Researcher: The target is DNA-entry nuclease from Bacillales, possibly just one domain of it: MSLIDGSVKYDDQGRMKYHPKYHTRHGKRFTEDELIYLCKFWEIDNIRDLSLGLGKTEMTLASRITNLKKSGKYEVYKAMELSD

The starting nanobody, numbered sequentially along the chain, is: QVQLQESGGGLVQAGGSLRLSCAASGNLSFLSSMGWYRQAPGKERELVAGITSNGYTKYADSVKGRFTISRDNAKNTVYLQMNSLKPEDTAVYYCAVGRYPRFGRAGDYDYWGQGTQVTVSS

Computed backbone of the complex, before any changes:
Amino acid sequence: MSLIDGSVKYDDQGRMKYHPKYHTRHGKRFTEDELIYLCKFWEIDNIRDLSLGLGKTEMTLASRITNLKKSGKYEVYKAMELSD
Amino acid sequence: QVQLQESGGGLVQAGGSLRLSCAASGNLSFLSSMGWYRQAPGKERELVAGITSNGYTKYADSVKGRFTISRDNAKNTVYLQMNSLKPEDTAVYYCAVGRYPRFGRAGDYDYWGQGTQVTVSS
Repeated sequence: MSLIDGSVKYDDQGRMKYHPKYHTRHGKRFTEDELIYLCKFWEIDNIRDLSLGLGKTEMTLASRITNLKKSGKYEVYKAMELSD
Repeated sequence: QVQLQESGGGLVQAGGSLRLSCAASGNLSFLSSMGWYRQAPGKERELVAGITSNGYTKYADSVKGRFTISRDNAKNTVYLQMNSLKPEDTAVYYCAVGRYPRFGRAGDYDYWGQGTQVTVSS
């Protein structure tokens, strides 16, 4: 449960649009640890929580997952462990 | 190994305030989450508040608007400011650290403090 600012805008699919308070890593490249986290929990956690945890928009995450699946890297990252 | 040192618990009258602190030893990753759980006698341990390194927070409904979690990434320390305390806030409060920016279940957290007692008298 979280407090979402009333100034947040949503797209036609109900996804949060970019907001600097919430998407603090917008425009930054995914690190390997971020990709591992994203892939491990994509089918487990809801996209809003993944987005807020990573600081990237929901659309960015969905697009990245699509591309990782197309390239065959999704299952590779899903099987990896985070660095110490 | 991460070790957690809690402080700030105690006895306080209803309507009062307390500030809990929890310092983690070692370096925490950017993806880590820190949080506070509480357990009253005869009840299950429940999430009070959690925070990620990039500042995303989550609160239990029962504390929303009264408690504020904050995190100092440079000191690896999480704080819980508890205002407008009620007798039902009486519990042992546990600091926890997980390796992912996830909350909710105790199993998401890899490291736990020993707990600090908070008692709110009427």

Modeller: Every structure and every effect on binding described here comes from computation, not experiment.

Researcher: The first candidate is Y59P+P101A. Binder Y59, in CDR2, makes a backbone hydrogen bond with target M1, while P101, in CDR3, rests against target Y37 and G53 and hydrogen-bonds to Y37 through its backbone. How does it fare?

Modeller: It scores below the starting design, which remains the baseline. P59 makes no stable contact, A101 only grazes Y37, and binder R102 stops packing on Y37. Proline lacks a backbone NH and alanine offers less surface, so either could contribute.

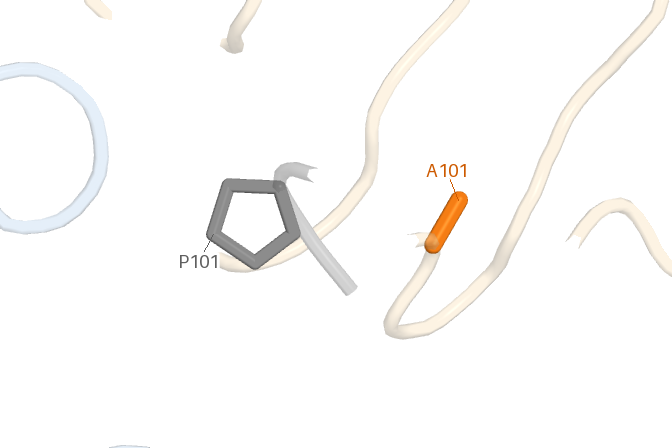
P101A, with the old binder overlaid on the new pose and no target residue near enough to draw; close-ups show old side chains gray, new ones orange and target residues blue. In every panel, a dashed line is a polar contact in that particular model; some don't hold up in repeat predictions, and the text doesn't count them.

Researcher: What about F30N+K58M? In CDR1, F30 lies against target R25; in CDR2, K58 packs on target M1 and forms a salt bridge with D49.

Modeller: That is a far poorer predicted binder, with no reliable pose. Losing the aromatic ring, the positive charge or both may be responsible.

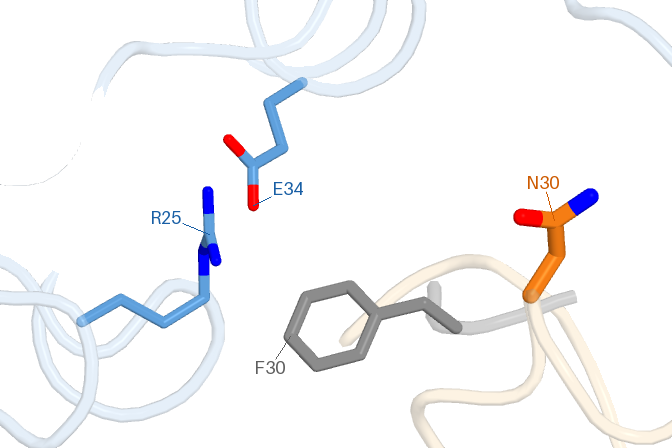
F30N with target R25 and E34.

Researcher: N54L+Y56I changes CDR2. N54 hydrogen-bonds to the backbone of target L52, and Y56 packs on target S2 and L52 and hydrogen-bonds to D49.

Modeller: The pair outperforms the baseline in silico and replaces it. Binder L54 brushes target T24 and the stretch from L52 to G55, I56 packs on M1 and L52, and binder T57 gains a backbone hydrogen bond to S2. Aliphatic side chains may suit this leucine-rich patch enough to outweigh the lost hydrogen bonds.

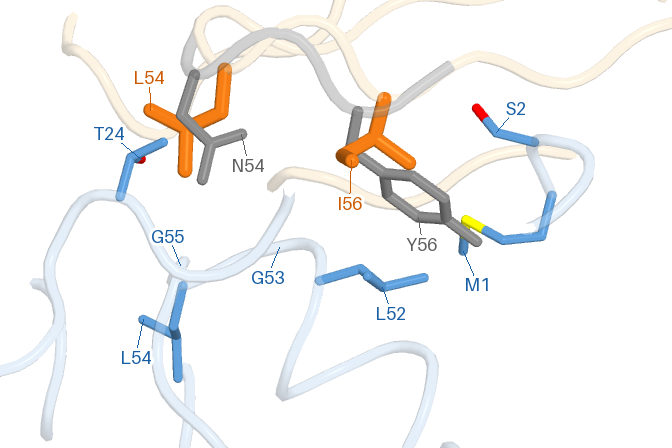
N54L+Y56I with target M1, S2, T24 and L52 to G55.

Researcher: And G55H+G104Y? Neither glycine, in CDR2 and CDR3 respectively, has a stable target contact.

Modeller: They are expected to help, and both join the baseline. Y104 packs on target D49, H55 finds no lasting partner, and binder R99 loosens from target L82. The added tyrosine surface is a plausible reason, but the two effects can't be separated.

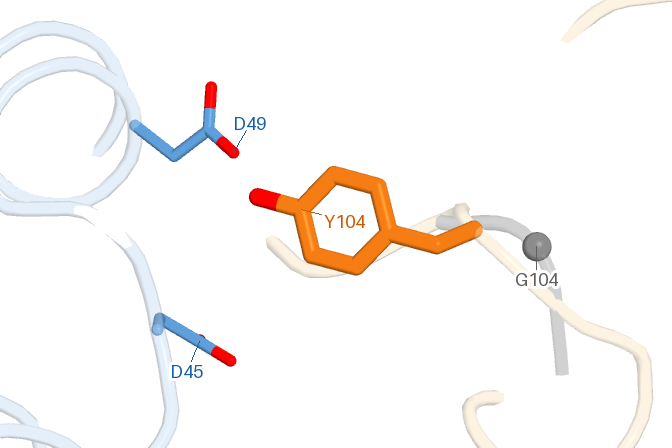
G104Y with target D45 and D49.

Researcher: Next is L31I+R99Y. L31, in CDR1, nestles against target D33, E34 and Y37; R99, in CDR3, skims target E81 and L82.

Modeller: It scores far below the baseline and has no dependable pose. Isoleucine's branching near the backbone may fit that helix poorly, or the charge at 99 may matter near acidic E81.

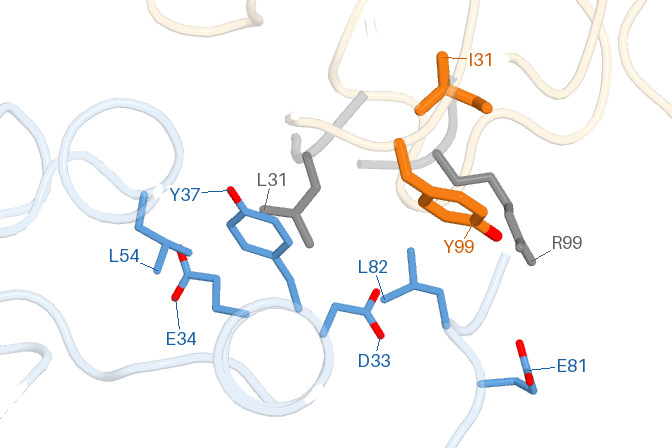
L31I+R99Y overlaid on the earlier pose, with target D33, E34, Y37, E81 and L82.

Researcher: What does F103I do? This CDR3 phenylalanine has no consistent contact with the target.

Modeller: It is predicted to be helpful and is carried forward. I103 has no consistent contact either, although binder L54 now packs on the target's own L54. The effect may be indirect, through loop shape; the contacts don't settle it.

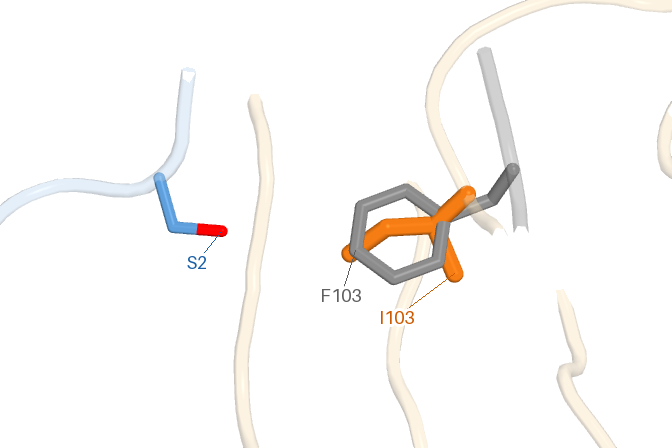
F103I with target S2.

Researcher: Then T57Y, in CDR2, where the threonine now only grazes target S2 and L3?

Modeller: It scores level with the baseline and isn't kept. Y57 packs on S2 and hydrogen-bonds to it through the backbone, while the packing between the two L54 residues disappears. Gain and loss may cancel.

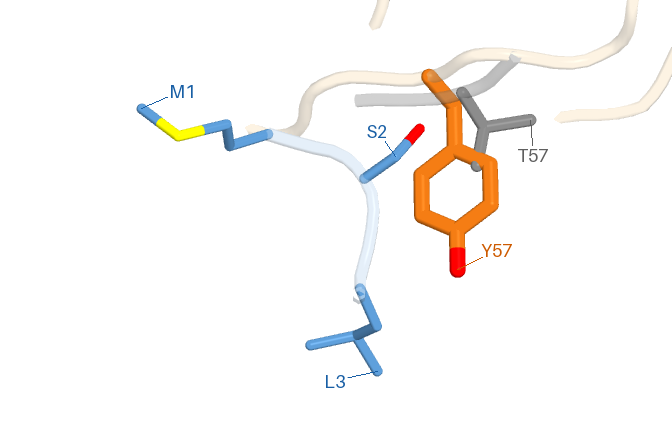
T57Y with target M1, S2 and L3.

Researcher: Consider F30R+K58I. Binder F30 currently lies against target R25 and E34, and K58 has only slight contact with target M1.

Modeller: The pair is predicted to be harmless, with no gain, so the baseline stays. R30 still packs on R25 and forms a salt bridge with E34, perhaps offset by repulsion from R25. I58 packs on M1. Neither original residue seems indispensable here.

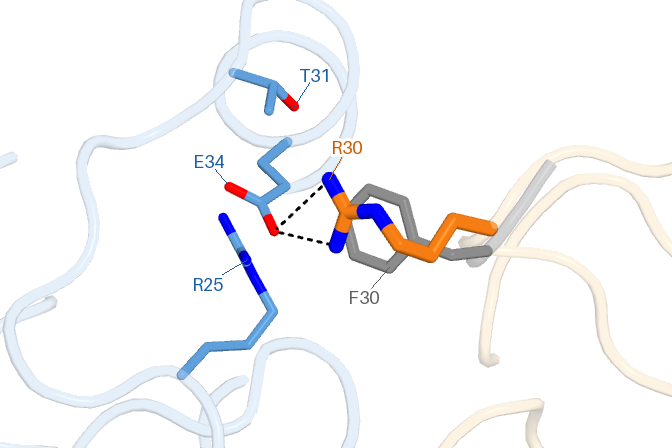
F30R with target R25, T31 and E34.

Researcher: How about R99F+I103S in CDR3? R99 lightly touches target E81 and L82, and I103 has no regular partner.

Modeller: It underperforms badly in silico, and its placement is uncertain. An aromatic again replaces R99, which raises suspicion, but serine at 103 could also unsettle the loop.

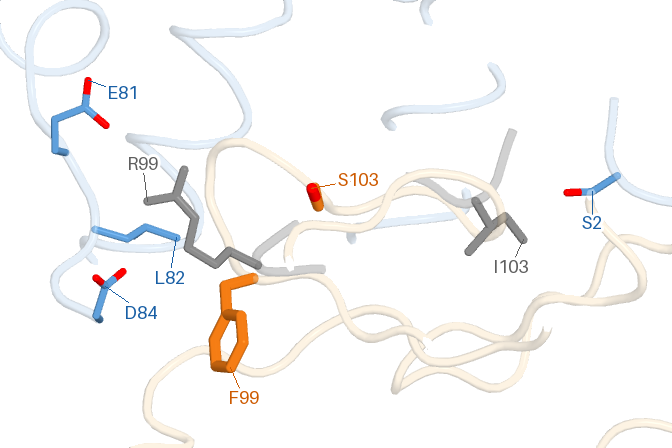
R99F+I103S overlaid on the earlier pose, with target S2, E81, L82 and D84.

Researcher: Y100E+Y104R replaces CDR3 tyrosines. Y100 packs on target Y37, F41 and L82, while Y104 now both packs on target D49 and hydrogen-bonds to it.

Modeller: This is expected to hurt severely, and no convincing pose emerges. A carboxylate against that hydrophobic cluster would be costly to strip of water, making Y100E the likelier cause, though it isn't isolated.

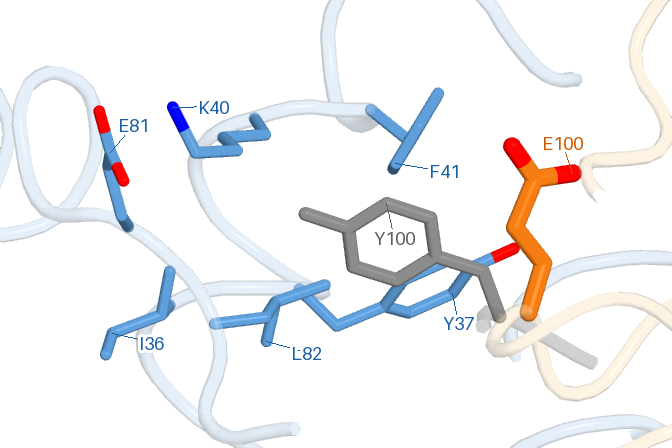
Y100E with target residues including Y37, F41 and L82.

Researcher: What about R102S alone? This CDR3 arginine lies against target Y37 and F41 and makes a salt bridge with D45.

Modeller: It scores far below the baseline. S102 still touches F41 and hydrogen-bonds to D45, and binder R105 takes up a salt bridge with D45, but the Y37 packing is gone. Arginine probably matters because it covers aromatic rings and pairs with an acid at once.

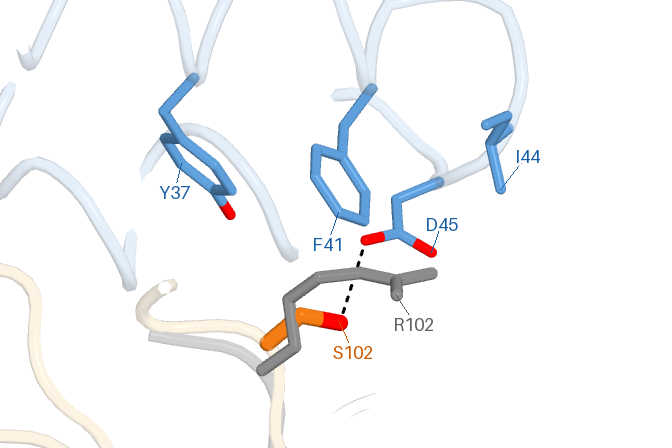
R102S with target Y37, F41, I44 and D45.

Researcher: And G107E, at a CDR3 glycine without a stable target contact?

Modeller: Predicted binding is essentially unchanged, so it isn't adopted. E107 also lacks a partner, which probably explains the tolerance. Elsewhere, binder T57 gains a backbone hydrogen bond with target S2, and the L54 pair loses its packing.

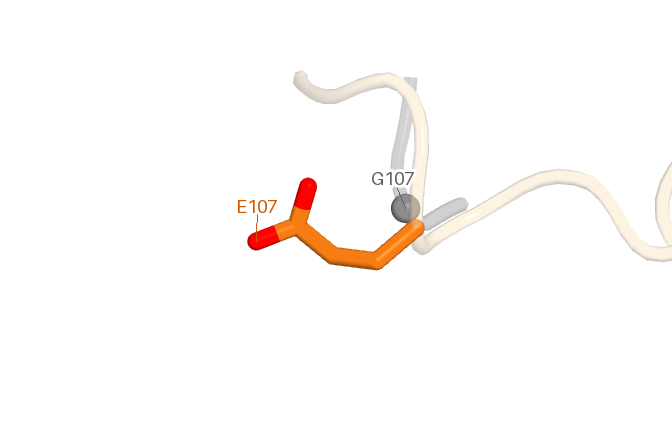
G107E, with no target residue near enough to draw.

Researcher: Next comes Y104S+Y111R in CDR3. Y104 has its packing and hydrogen bond with target D49; Y111 has no lasting contact.

Modeller: It performs about the same in silico, and the baseline stands. Neither new residue holds a target contact. Unless R111 compensates, the D49 interaction seems dispensable, which cautions against crediting Y104 with the earlier gain.

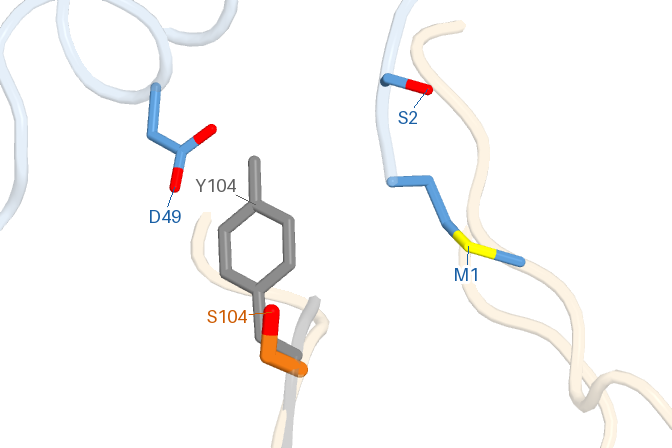
Y104S with target M1, S2 and D49.

Researcher: How does S32Y+L54N fare? S32, in CDR1, makes no regular contact, and binder L54 packs on target L54.

Modeller: It is a poorer predicted binder. N54 recovers its hydrogen bond to the backbone of target L52, and Y32 finds no partner. Binder N27 and Y104 gain packing on target D84 and M1, respectively. The result fits a preference for leucine at 54, although Y32 may contribute.

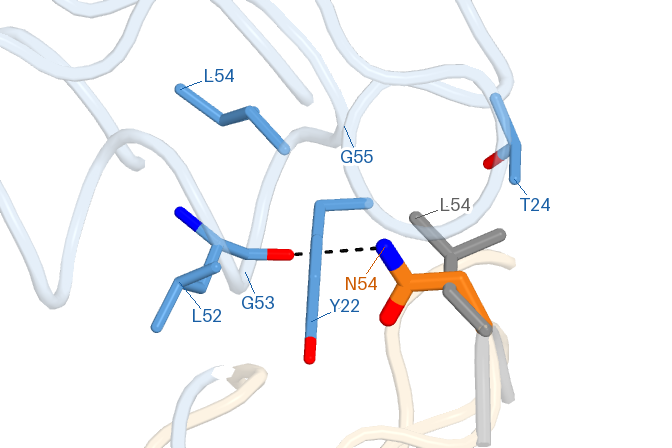
L54N with target Y22, T24 and L52 to G55.

Researcher: What of K58Y+R99Y? Binder K58 grazes target M1, and R99 grazes E81 and L82.

Modeller: It is predicted to be very harmful, leaving no trustworthy pose. Every aromatic substitution at 99 so far accompanies a large drop, so arginine may matter more than its light contacts suggest, perhaps for charge or loop shape. Each comes with another substitution, however.

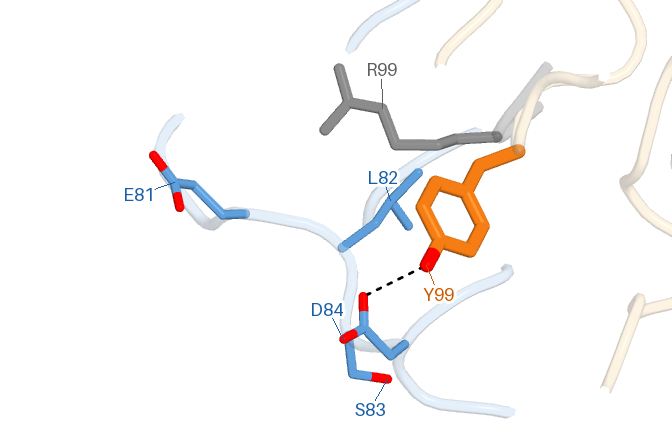
R99Y with target E81, L82, S83 and D84.

Researcher: Now L54K+Y111I. Binder L54 sits against target L54, whereas Y111 has no stable partner.

Modeller: The candidate scores far below the baseline and can't be placed reliably. Lysine would bring a charge to a leucine contact, near positive target R25. That seems the likelier problem, though I111 could disturb CDR3.

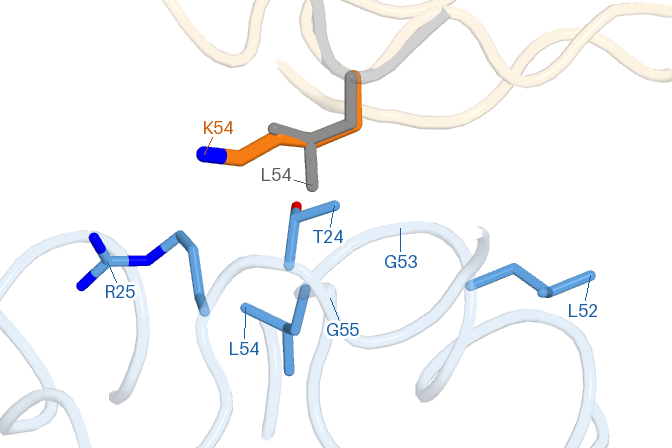
L54K overlaid on the earlier pose, with target T24, R25 and L52 to G55.

Researcher: And L31N+L54G? Binder L31 packs on target D33, E34 and Y37, and binder L54 on target L54.

Modeller: They are expected to hurt considerably. N31 merely brushes target E34, G53 and L54, while G54 holds no contact. Removing both leucines probably sacrifices too much nonpolar packing.

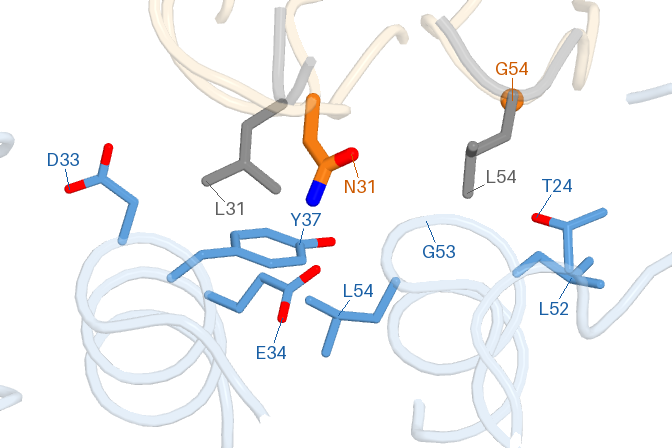
L31N+L54G with target residues including D33, E34, Y37 and L54.

Researcher: What about P101R+Y104W? Binder P101 rests on target Y37 and G53, and Y104 packs on and hydrogen-bonds to D49.

Modeller: It strongly underperforms in silico, with no credible pose. Arginine may crowd the space beside G53 and remove proline's restraint on the loop. That fits the drop seen with alanine at 101, but bulky W104 could also be responsible.

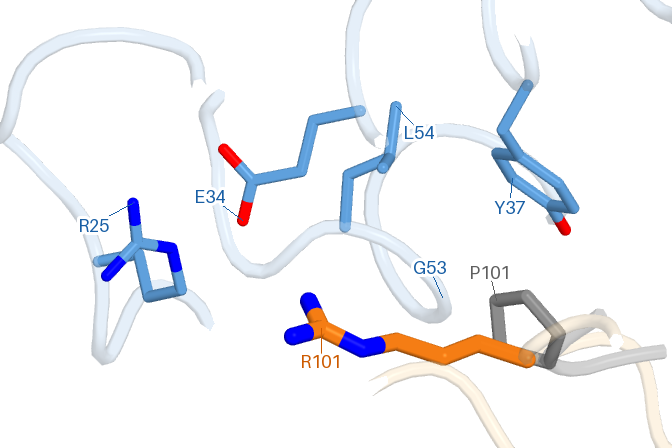
P101R with target R25, E34, Y37, G53 and L54.

Researcher: And L54H by itself, replacing the binder leucine that packs on target L54?

Modeller: It is a much poorer predicted binder. H54 hydrogen-bonds to target T24 and packs on R25 and L54, so lack of contact doesn't explain it. A flat, polar ring may fit less well than leucine, consistent with the results for asparagine, lysine and glycine.

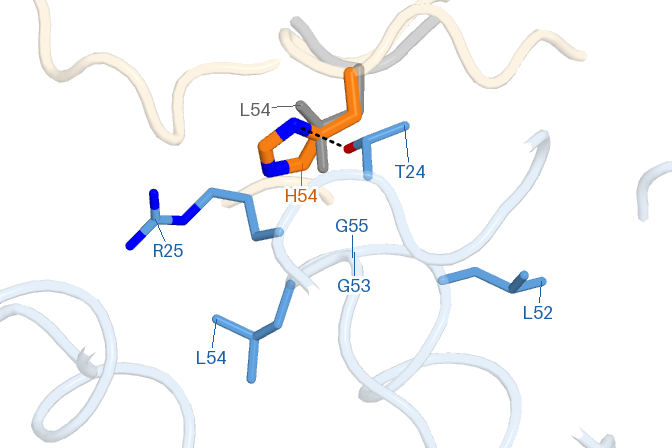
L54H with target T24, R25 and L52 to G55.

Researcher: Which design is best overall?

Modeller: The one carrying N54L+G55H+Y56I+F103I+G104Y, which scores far above the start and has a confidently predicted interface: QVQLQESGGGLVQAGGSLRLSCAASGNLSFLSSMGWYRQAPGKERELVAGITSLHITKYADSVKGRFTISRDNAKNTVYLQMNSLKPEDTAVYYCAVGRYPRIYRAGDYDYWGQGTQVTVSS

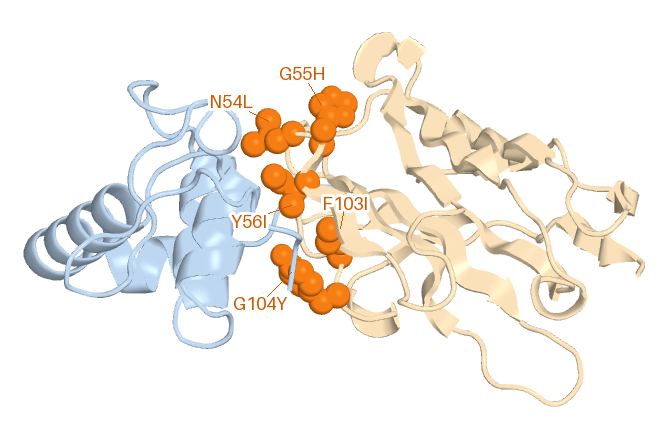
The final complex, with the target pale blue, the binder pale orange and side chains that differ from the start as orange spheres.

Researcher: What does this target want from a binder?

Modeller: The predictions favor a CDR3 that covers target Y37 and F41: an aromatic Y100 that also reaches L82, a compact P101 beside G53, and a long, positive R102 pairing with D45. In CDR2 they favor aliphatic side chains, leucine at 54 against target L54 and isoleucine at 56 against L52. In CDR1, L31 fits against target D33, E34 and Y37, and position 30 accepts phenylalanine or arginine beside R25 and E34.

Isoleucine is preferred over phenylalanine at binder 103 despite having no stable contact. Binder 57 and 107 tolerate the changes tried, and Y104's contact with target D49 appears optional.

The clearest things to avoid are serine at binder 102 and histidine at 54, each predicted to be very harmful alone. Paired substitutions also argue, less firmly, against other polar residues or glycine at 54, aromatics at 99, an acid at 100, and replacing L31 or P101. Throughout, a new hydrogen bond is no guarantee of better predicted binding, especially when it replaces well-fitted packing.